# Tracing changes to a nanobody against Galectin-3-binding protein B

The target was Galectin-3-binding protein B from *Holothuria leucospilota*.

Target sequence, possibly a single domain of the protein: MTVEDVRLTDGFSNSSASGRVEVLFNREWGTVCNQGWDLVDANVVCRQLGYPAAIVTYRNSLFGEGSGLIWLTNVNCNGNELSLSECQHTKFAQPSCSHQQDVGVLCGGKNLLALPSIRASFLKVF

Starting nanobody, numbered sequentially and not by an antibody scheme: QVQLQESGGGLVQAGGSLRLSCAASGSSIIGKVAGWYRQAPGKQREFVAISYYEDNYYAGSVKGRFTISRDNAKNTVYLQMNSLEPEDTAVYYCNVKEGDDEYWGQGTQVTVSA

Folding the sequences together gives this model.
Amino acid sequence: MTVEDVRLTDGFSNSSASGRVEVLFNREWGTVCNQGWDLVDANVVCRQLGYPAAIVTYRNSLFGEGSGLIWLTNVNCNGNELSLSECQHTKFAQPSCSHQQDVGVLCGGKNLLALPSIRASFLKVF
Amino acid sequence: QVQLQESGGGLVQAGGSLRLSCAASGSSIIGKVAGWYRQAPGKQREFVAISYYEDNYYAGSVKGRFTISRDNAKNTVYLQMNSLEPEDTAVYYCNVKEGDDEYWGQGTQVTVSA
Repeated sequence: MTVEDVRLTDGFSNSSASGRVEVLFNREWGTVCNQGWDLVDANVVCRQLGYPAAIVTYRNSLFGEGSGLIWLTNVNCNGNELSLSECQHTKFAQPSCSHQQDVGVLCGGKNLLALPSIRASFLKVF
Repeated sequence: QVQLQESGGGLVQAGGSLRLSCAASGSSIIGKVAGWYRQAPGKQREFVAISYYEDNYYAGSVKGRFTISRDNAKNTVYLQMNSLEPEDTAVYYCNVKEGDDEYWGQGTQVTVSA
């Protein structure tokens, strides 16, 4: 069983690139505990989401406490992973963590996958 | 190493305004995340506003009433607080982050009376 996806939830109202880090594992969204968490780990999350890097990370539930399970703790990325699932981590962070330890990030730069493309001009027929 | 000194706090009646200042020394705040947090008695410290280059972000409870700004020449971050409410009563802290490094000021008290 692996981490299947990552998302940012309850971020700043004017930024889709911020929020509490949540991971999809066992078909359920859950949170990540702050034990071992640092900016290197946050960079991997932001890059997985299509941003160049993290600007900052938050370790004390700044974006609110999640309501589901706490899936991961002791996340220890080396910095070149393509996804959070490739980093060392411990699954099932209960009971050693609480949602007061839910991590969050603010990602920097533009999401390169979301940039307008010249092909968005749909009149290329004919 | 960044050192932070807040000023501008005080007592104000509801509906009033205050401007907080955070003078940074030791290094430039350019390229760093600078912001304001607050802690009311018996509560956890909470986010108010942050600024990164031209981008500013606000807590929902202060959006439209508070404005963060910076003056890079003075190496200073400001928080303009308008339409103050008793619930805004707290110690306001300046914060600067660069990577894993984080610096806090000592805080300035803001008290909003009914």

Every structure and binding outcome here came from computation, not experiment.

## Mutant 1: A34→V + K97→H

In the starting binder, the first parent, A34 in CDR1 had no consistent contact with the target. K97 in CDR3 rested against target V56 and hydrogen-bonded to the backbone of target T57. Relative to the parent, the pair of changes gave an equivalent predicted binder, and it was not kept.

V34 stayed clear of the target, while H97 touched target V56 and Y58 without the hydrogen bond. The binder shifted, bringing its D100 against target D38 but losing contact with target L62 and N14. These gains and losses may have cancelled.

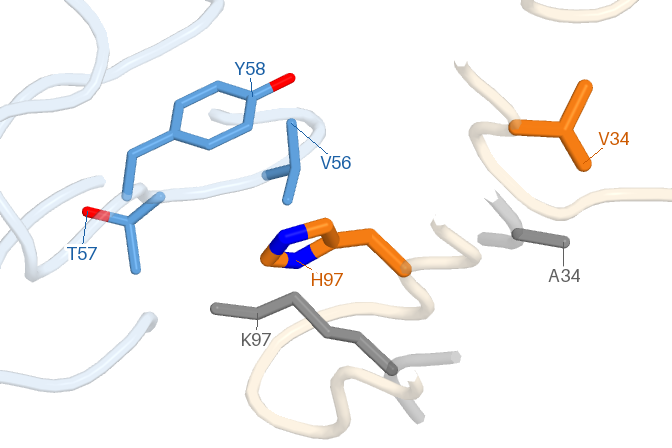
K97→H + A34→V with target V56, T57 and Y58, showing old side chains in gray, new ones in orange and target residues in blue. In every panel, a dashed line is a polar contact in that particular model; the description keeps to bonds found in a majority of the models.

## Mutant 2: I29→L + K97→H

Binder I29 in CDR1 had no regular partner on the target, and K97 lay against target V56 and T57. In this mutant, the predicted interaction was preserved, and the parent stayed.

L29 found no partner either, and H97 again met target V56 and Y58. Binder D100 reached target D38, while contacts with target L62 and S13 disappeared. Exchanging similar hydrophobic residues outside the interface probably mattered little.

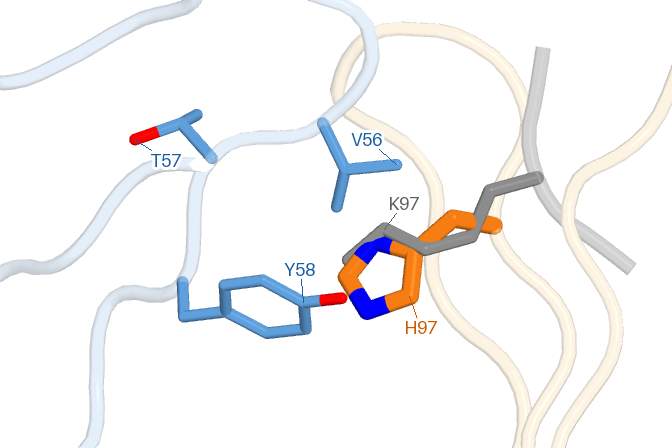
K97→H beside target V56, T57 and Y58.

## Mutant 3: D100→T

Binder D100 in CDR3 hydrogen-bonded to the backbone of L39, in a target helix. The threonine mutant was predicted to engage the target far less strongly than the parent did.

It could not be placed reliably on the target, so its contacts were unknown. Aspartate's carboxylate is a good acceptor for backbone NH groups, and threonine's neutral hydroxyl was probably a poor substitute.

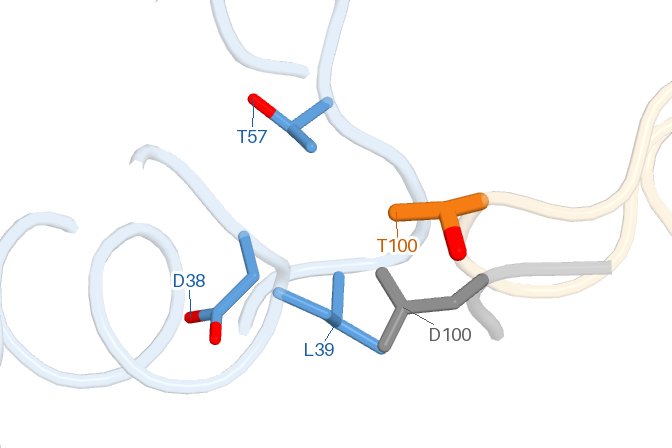
D100→T with target D38, L39 and T57.

## Mutant 4: I50→L

Binder I50 in CDR2 leaned on F12, in a target loop. The predicted outcome for leucine was essentially no change in affinity, and isoleucine was retained.

L50 touched the same ring. The two side chains share their size and hydrophobicity, and the difference in branching seemed unimportant here.

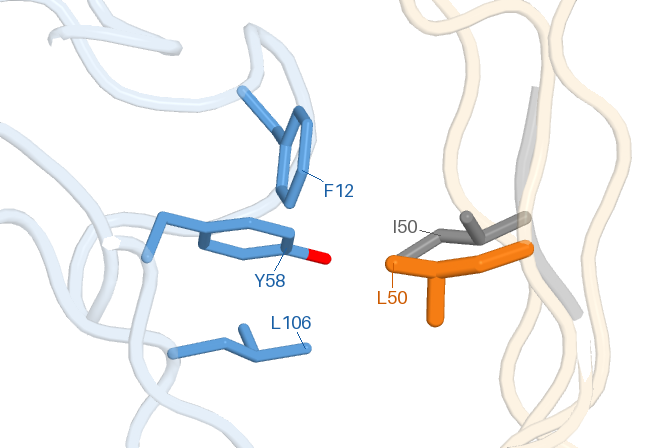
I50→L near target F12, Y58 and L106.

## Mutant 5: V33→L

Binder V33 in CDR1 sat against V56, on a target strand. Relative to the parent, leucine made the nanobody a much poorer predicted binder.

No dependable binding arrangement emerged. Leucine is also hydrophobic but reaches farther, which suggested that this spot had little spare room.

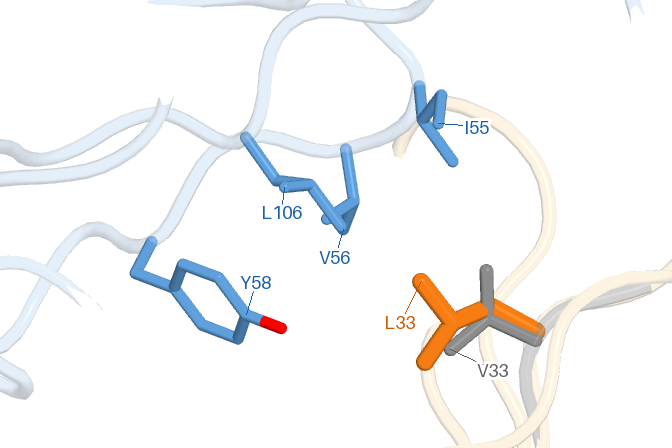
V33→L among target I55, V56, Y58 and L106.

## Mutant 6: D100→Y

Tyrosine replaced the binder aspartate that bonded to the backbone of target L39. In this mutant, the modelled interaction was greatly weakened.

The binder's position became uncertain. Both a small and a large neutral replacement had now fared badly, pointing to a need for aspartate's charge or hydrogen-bonding geometry.

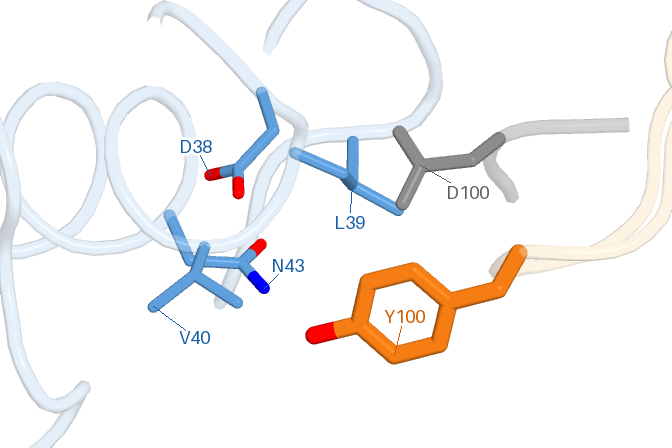
D100→Y with target D38, L39, V40 and N43.

## Mutant 7: I50→K

Lysine replaced binder I50, the neighbor of target F12. This mutant was predicted to engage the target much less strongly than the parent did.

It yielded no trustworthy complex. Burying a charge means stripping away its water, a cost that lysine may have incurred here and that leucine would have avoided.

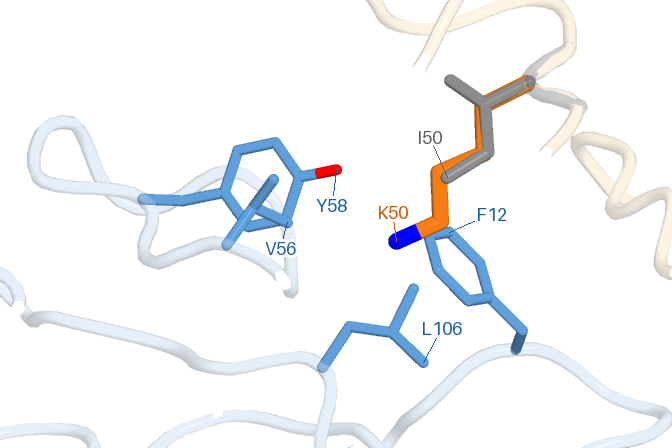
I50→K laid onto the parent's pose, with target F12, V56, Y58 and L106.

## Mutant 8: V33→R + Y57→G

Binder V33 touched target V56, while Y57 in CDR2 spread across target F12, N14, S15 and L106. The predicted outcome for the pair was a large loss of affinity.

Where this mutant would sit was unclear. Arginine put a long, charged chain where even leucine had been poorly tolerated, and glycine removed a broad aromatic surface. Either could have been responsible, and their effects could not be separated.

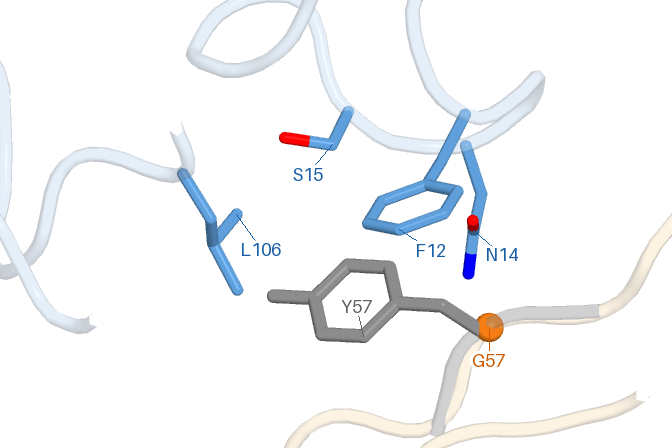
Y57→G laid onto the parent's pose, with target F12, N14, S15 and L106.

## Mutant 9: A34→V

Binder A34, which lacked a stable target contact, was now changed alone. Valine left the nanobody about equal to the parent as a predicted binder, so the starting design remained the parent.

V34 did not engage the target, although binder K97 gained contact with target Y58, and binder D100 with target D38. These indirect additions brought no clear benefit.

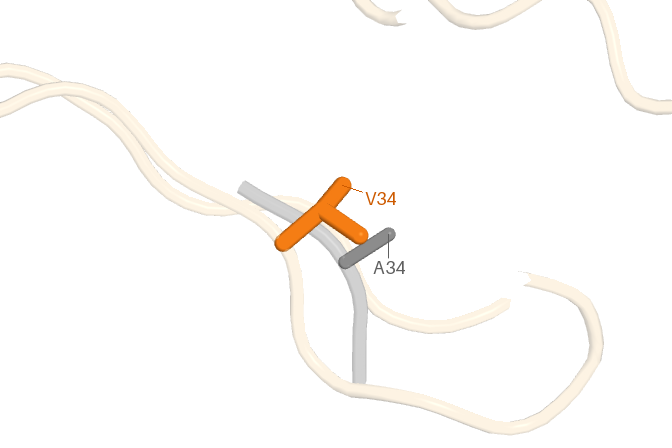
A34→V, with no target residue near enough to be drawn.

## Mutant 10: K97→H

Binder K97, which touched target V56 and bonded to the T57 backbone, was also changed alone. The computed interaction was preserved, and histidine was not adopted.

H97 lay against target V56 and Y58. The binder moved, and its G99 formed a backbone-to-backbone hydrogen bond with target T57, while hydrogen bonds to target S13 and N14 and contact with L62 were lost. Lysine's own hydrogen bond thus appeared replaceable.

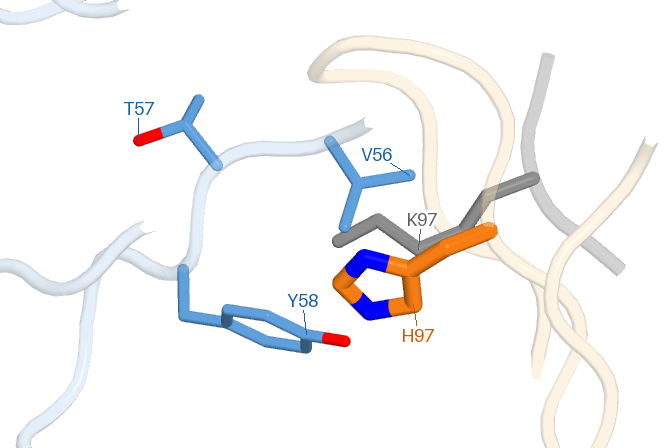
K97→H alone, with target V56, T57 and Y58.

## Mutant 11: A34→V + Y57→W

The change at the noncontacting binder A34 was paired with one at Y57, which covered target F12, N14, S15 and L106. This mutant was predicted to engage the target more strongly than the parent did, and it became the new parent with both changes.

In a shifted pose, W57 lay on target F12 and L106, and binder K97 reached target Y58. Hydrogen bonds to target S13 and N14 were lost, and V34 still had no partner. Because A34→V alone had been neutral, tryptophan probably supplied the gain, though it may have needed the valine. Its larger ring plausibly covered the hydrophobic patch better.

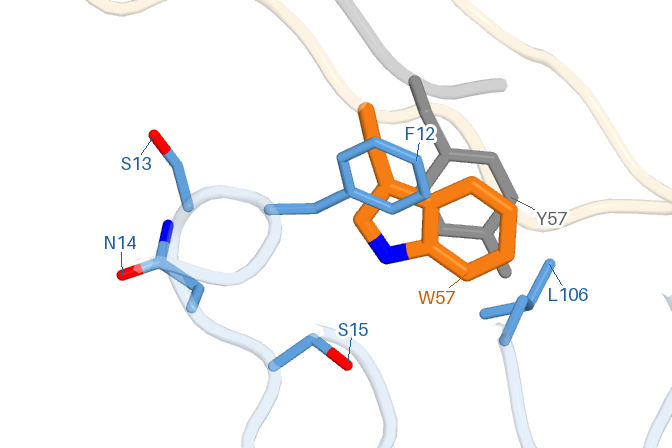
Y57→W with target F12, S13, N14, S15 and L106.

## Mutant 12: D100→Y

In the new parent, binder D100 both touched target L39 and hydrogen-bonded to its backbone. With tyrosine there, the predicted interaction was sharply weakened.

Once more, no reliable placement was found. The changes elsewhere had apparently not relieved the need for aspartate.

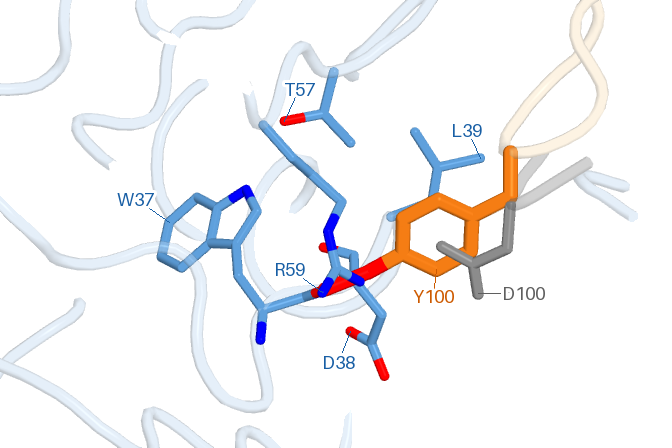
D100→Y with target W37, D38, L39, T57 and R59.

## Mutant 13: Y52→M

Binder Y52 in CDR2 rested on I55, in a target strand. The predicted outcome for methionine was a severe loss of affinity.

The complex was too uncertain for contacts to be read. A flexible chain may have been unable to reproduce the flat, rigid face of tyrosine, despite being hydrophobic.

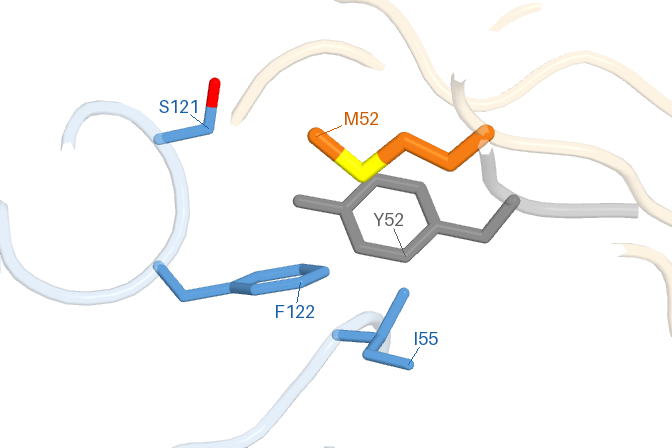
Y52→M near target I55, S121 and F122.

## Mutant 14: I50→T

Binder I50 still leaned on target F12. Relative to the parent, threonine made the nanobody a far poorer predicted binder, and it was not kept.

The mutant had no well-defined position on the target. Threonine is smaller and more polar than isoleucine, so this particular parent may have depended on the hydrophobic bulk that was removed.

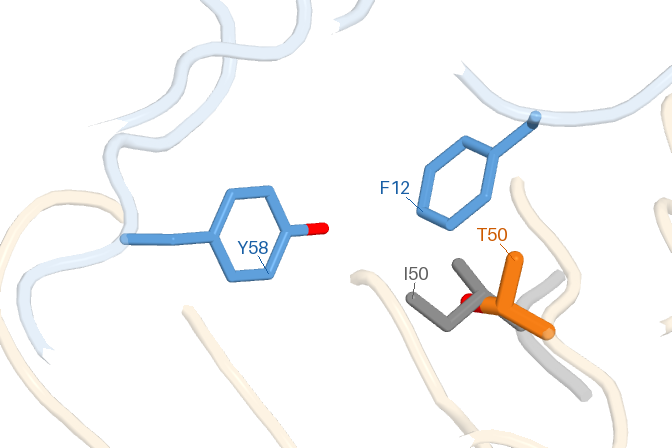
I50→T with target F12 and Y58.

## Mutant 15: K97→A

Binder K97 touched target V56 and Y58 and bonded to the T57 backbone. In the alanine mutant, the predicted interaction was strengthened, and the change was carried forward.

A97 lost the hydrogen bond but still met target V56 and Y58. Binder V33 gained contact with target L106, binder W57 reached target S13, and the backbones of binder G99 and target I55 formed a hydrogen bond. Removing bulk may have let the surfaces settle closer, which histidine would have done less well.

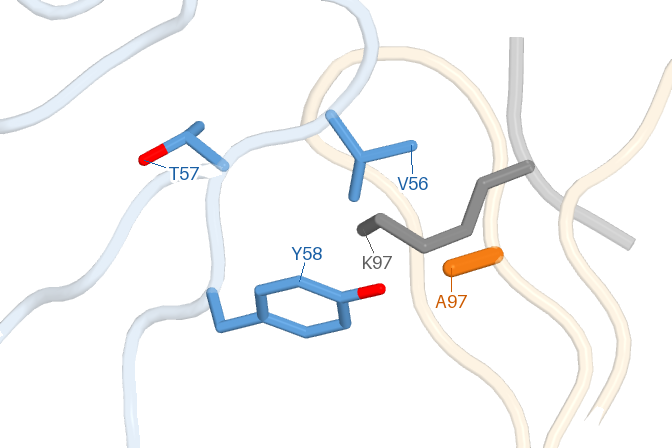
K97→A beside target V56, T57 and Y58.

## Mutant 16: I50→T

Binder I50, against target F12, was changed to threonine in the parent that now carried A97. This mutant was predicted to engage the target far more strongly than the parent did, and the change was kept.

T50 simply touched F12 as isoleucine had, so that contact did not explain the gain. Only K97→A distinguished this mutant from mutant 14, where the same change had been very damaging. Perhaps the fit allowed by alanine suited a smaller residue at position 50.

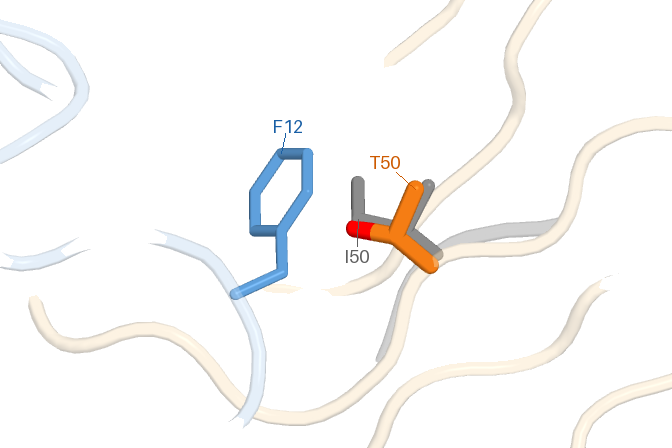
I50→T beside target F12.

## The design with A34→V + I50→T + Y57→W + K97→A

Mutant 16 was the best design overall, with far stronger predicted binding than the start and a confidently modelled interface.

Final sequence: QVQLQESGGGLVQAGGSLRLSCAASGSSIIGKVVGWYRQAPGKQREFVATSYYEDNWYAGSVKGRFTISRDNAKNTVYLQMNSLEPEDTAVYYCNVAEGDDEYWGQGTQVTVSA

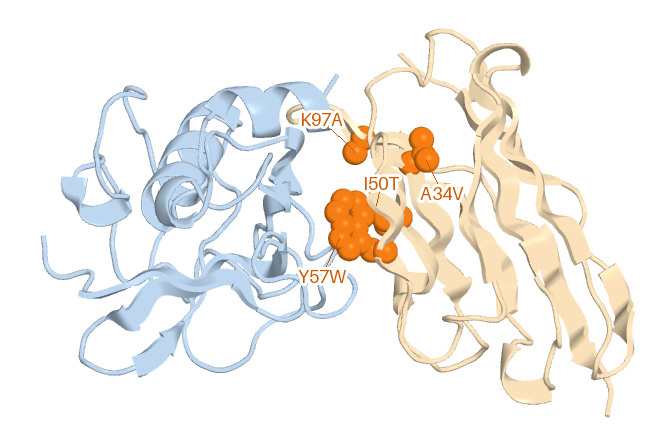
The whole final complex, with the target in pale blue, the binder in pale orange and the side chains that differ from the start as orange spheres.

## What the predictions favored against this target

The predictions favored aromatic cover for the target's hydrophobic surface. Binder W57, introduced alongside the noncontacting V34, lay over target F12 and L106, with framework F47 also meeting F12. Binder Y52 covered target I55, where methionine was a poor replacement.

Small side chains were favored facing target V56 and its neighbors: valine at binder position 33 and alanine at 97. The nearby binder G99 hydrogen-bonded through its backbone to target I55 and T57. At binder position 100, aspartate was preferred over both alternatives tried. It bonded to the backbone of target L39 and, in the final model, formed a salt bridge with target R59.

Other final contacts went untested. Binder Y37 and W104 touched target L62, binder Y53 met target V125, binder E102 met target Y58, and binder Y58 made a backbone hydrogen bond to target S13.

The predictions argued against longer side chains at binder position 33, threonine or tyrosine at 100, and lysine at 50. Glycine at 57 was suspect, though never tested alone. Position 50 depended on its setting: isoleucine or leucine served while K97 was present, and threonine was strongly favored only once A97 was in place.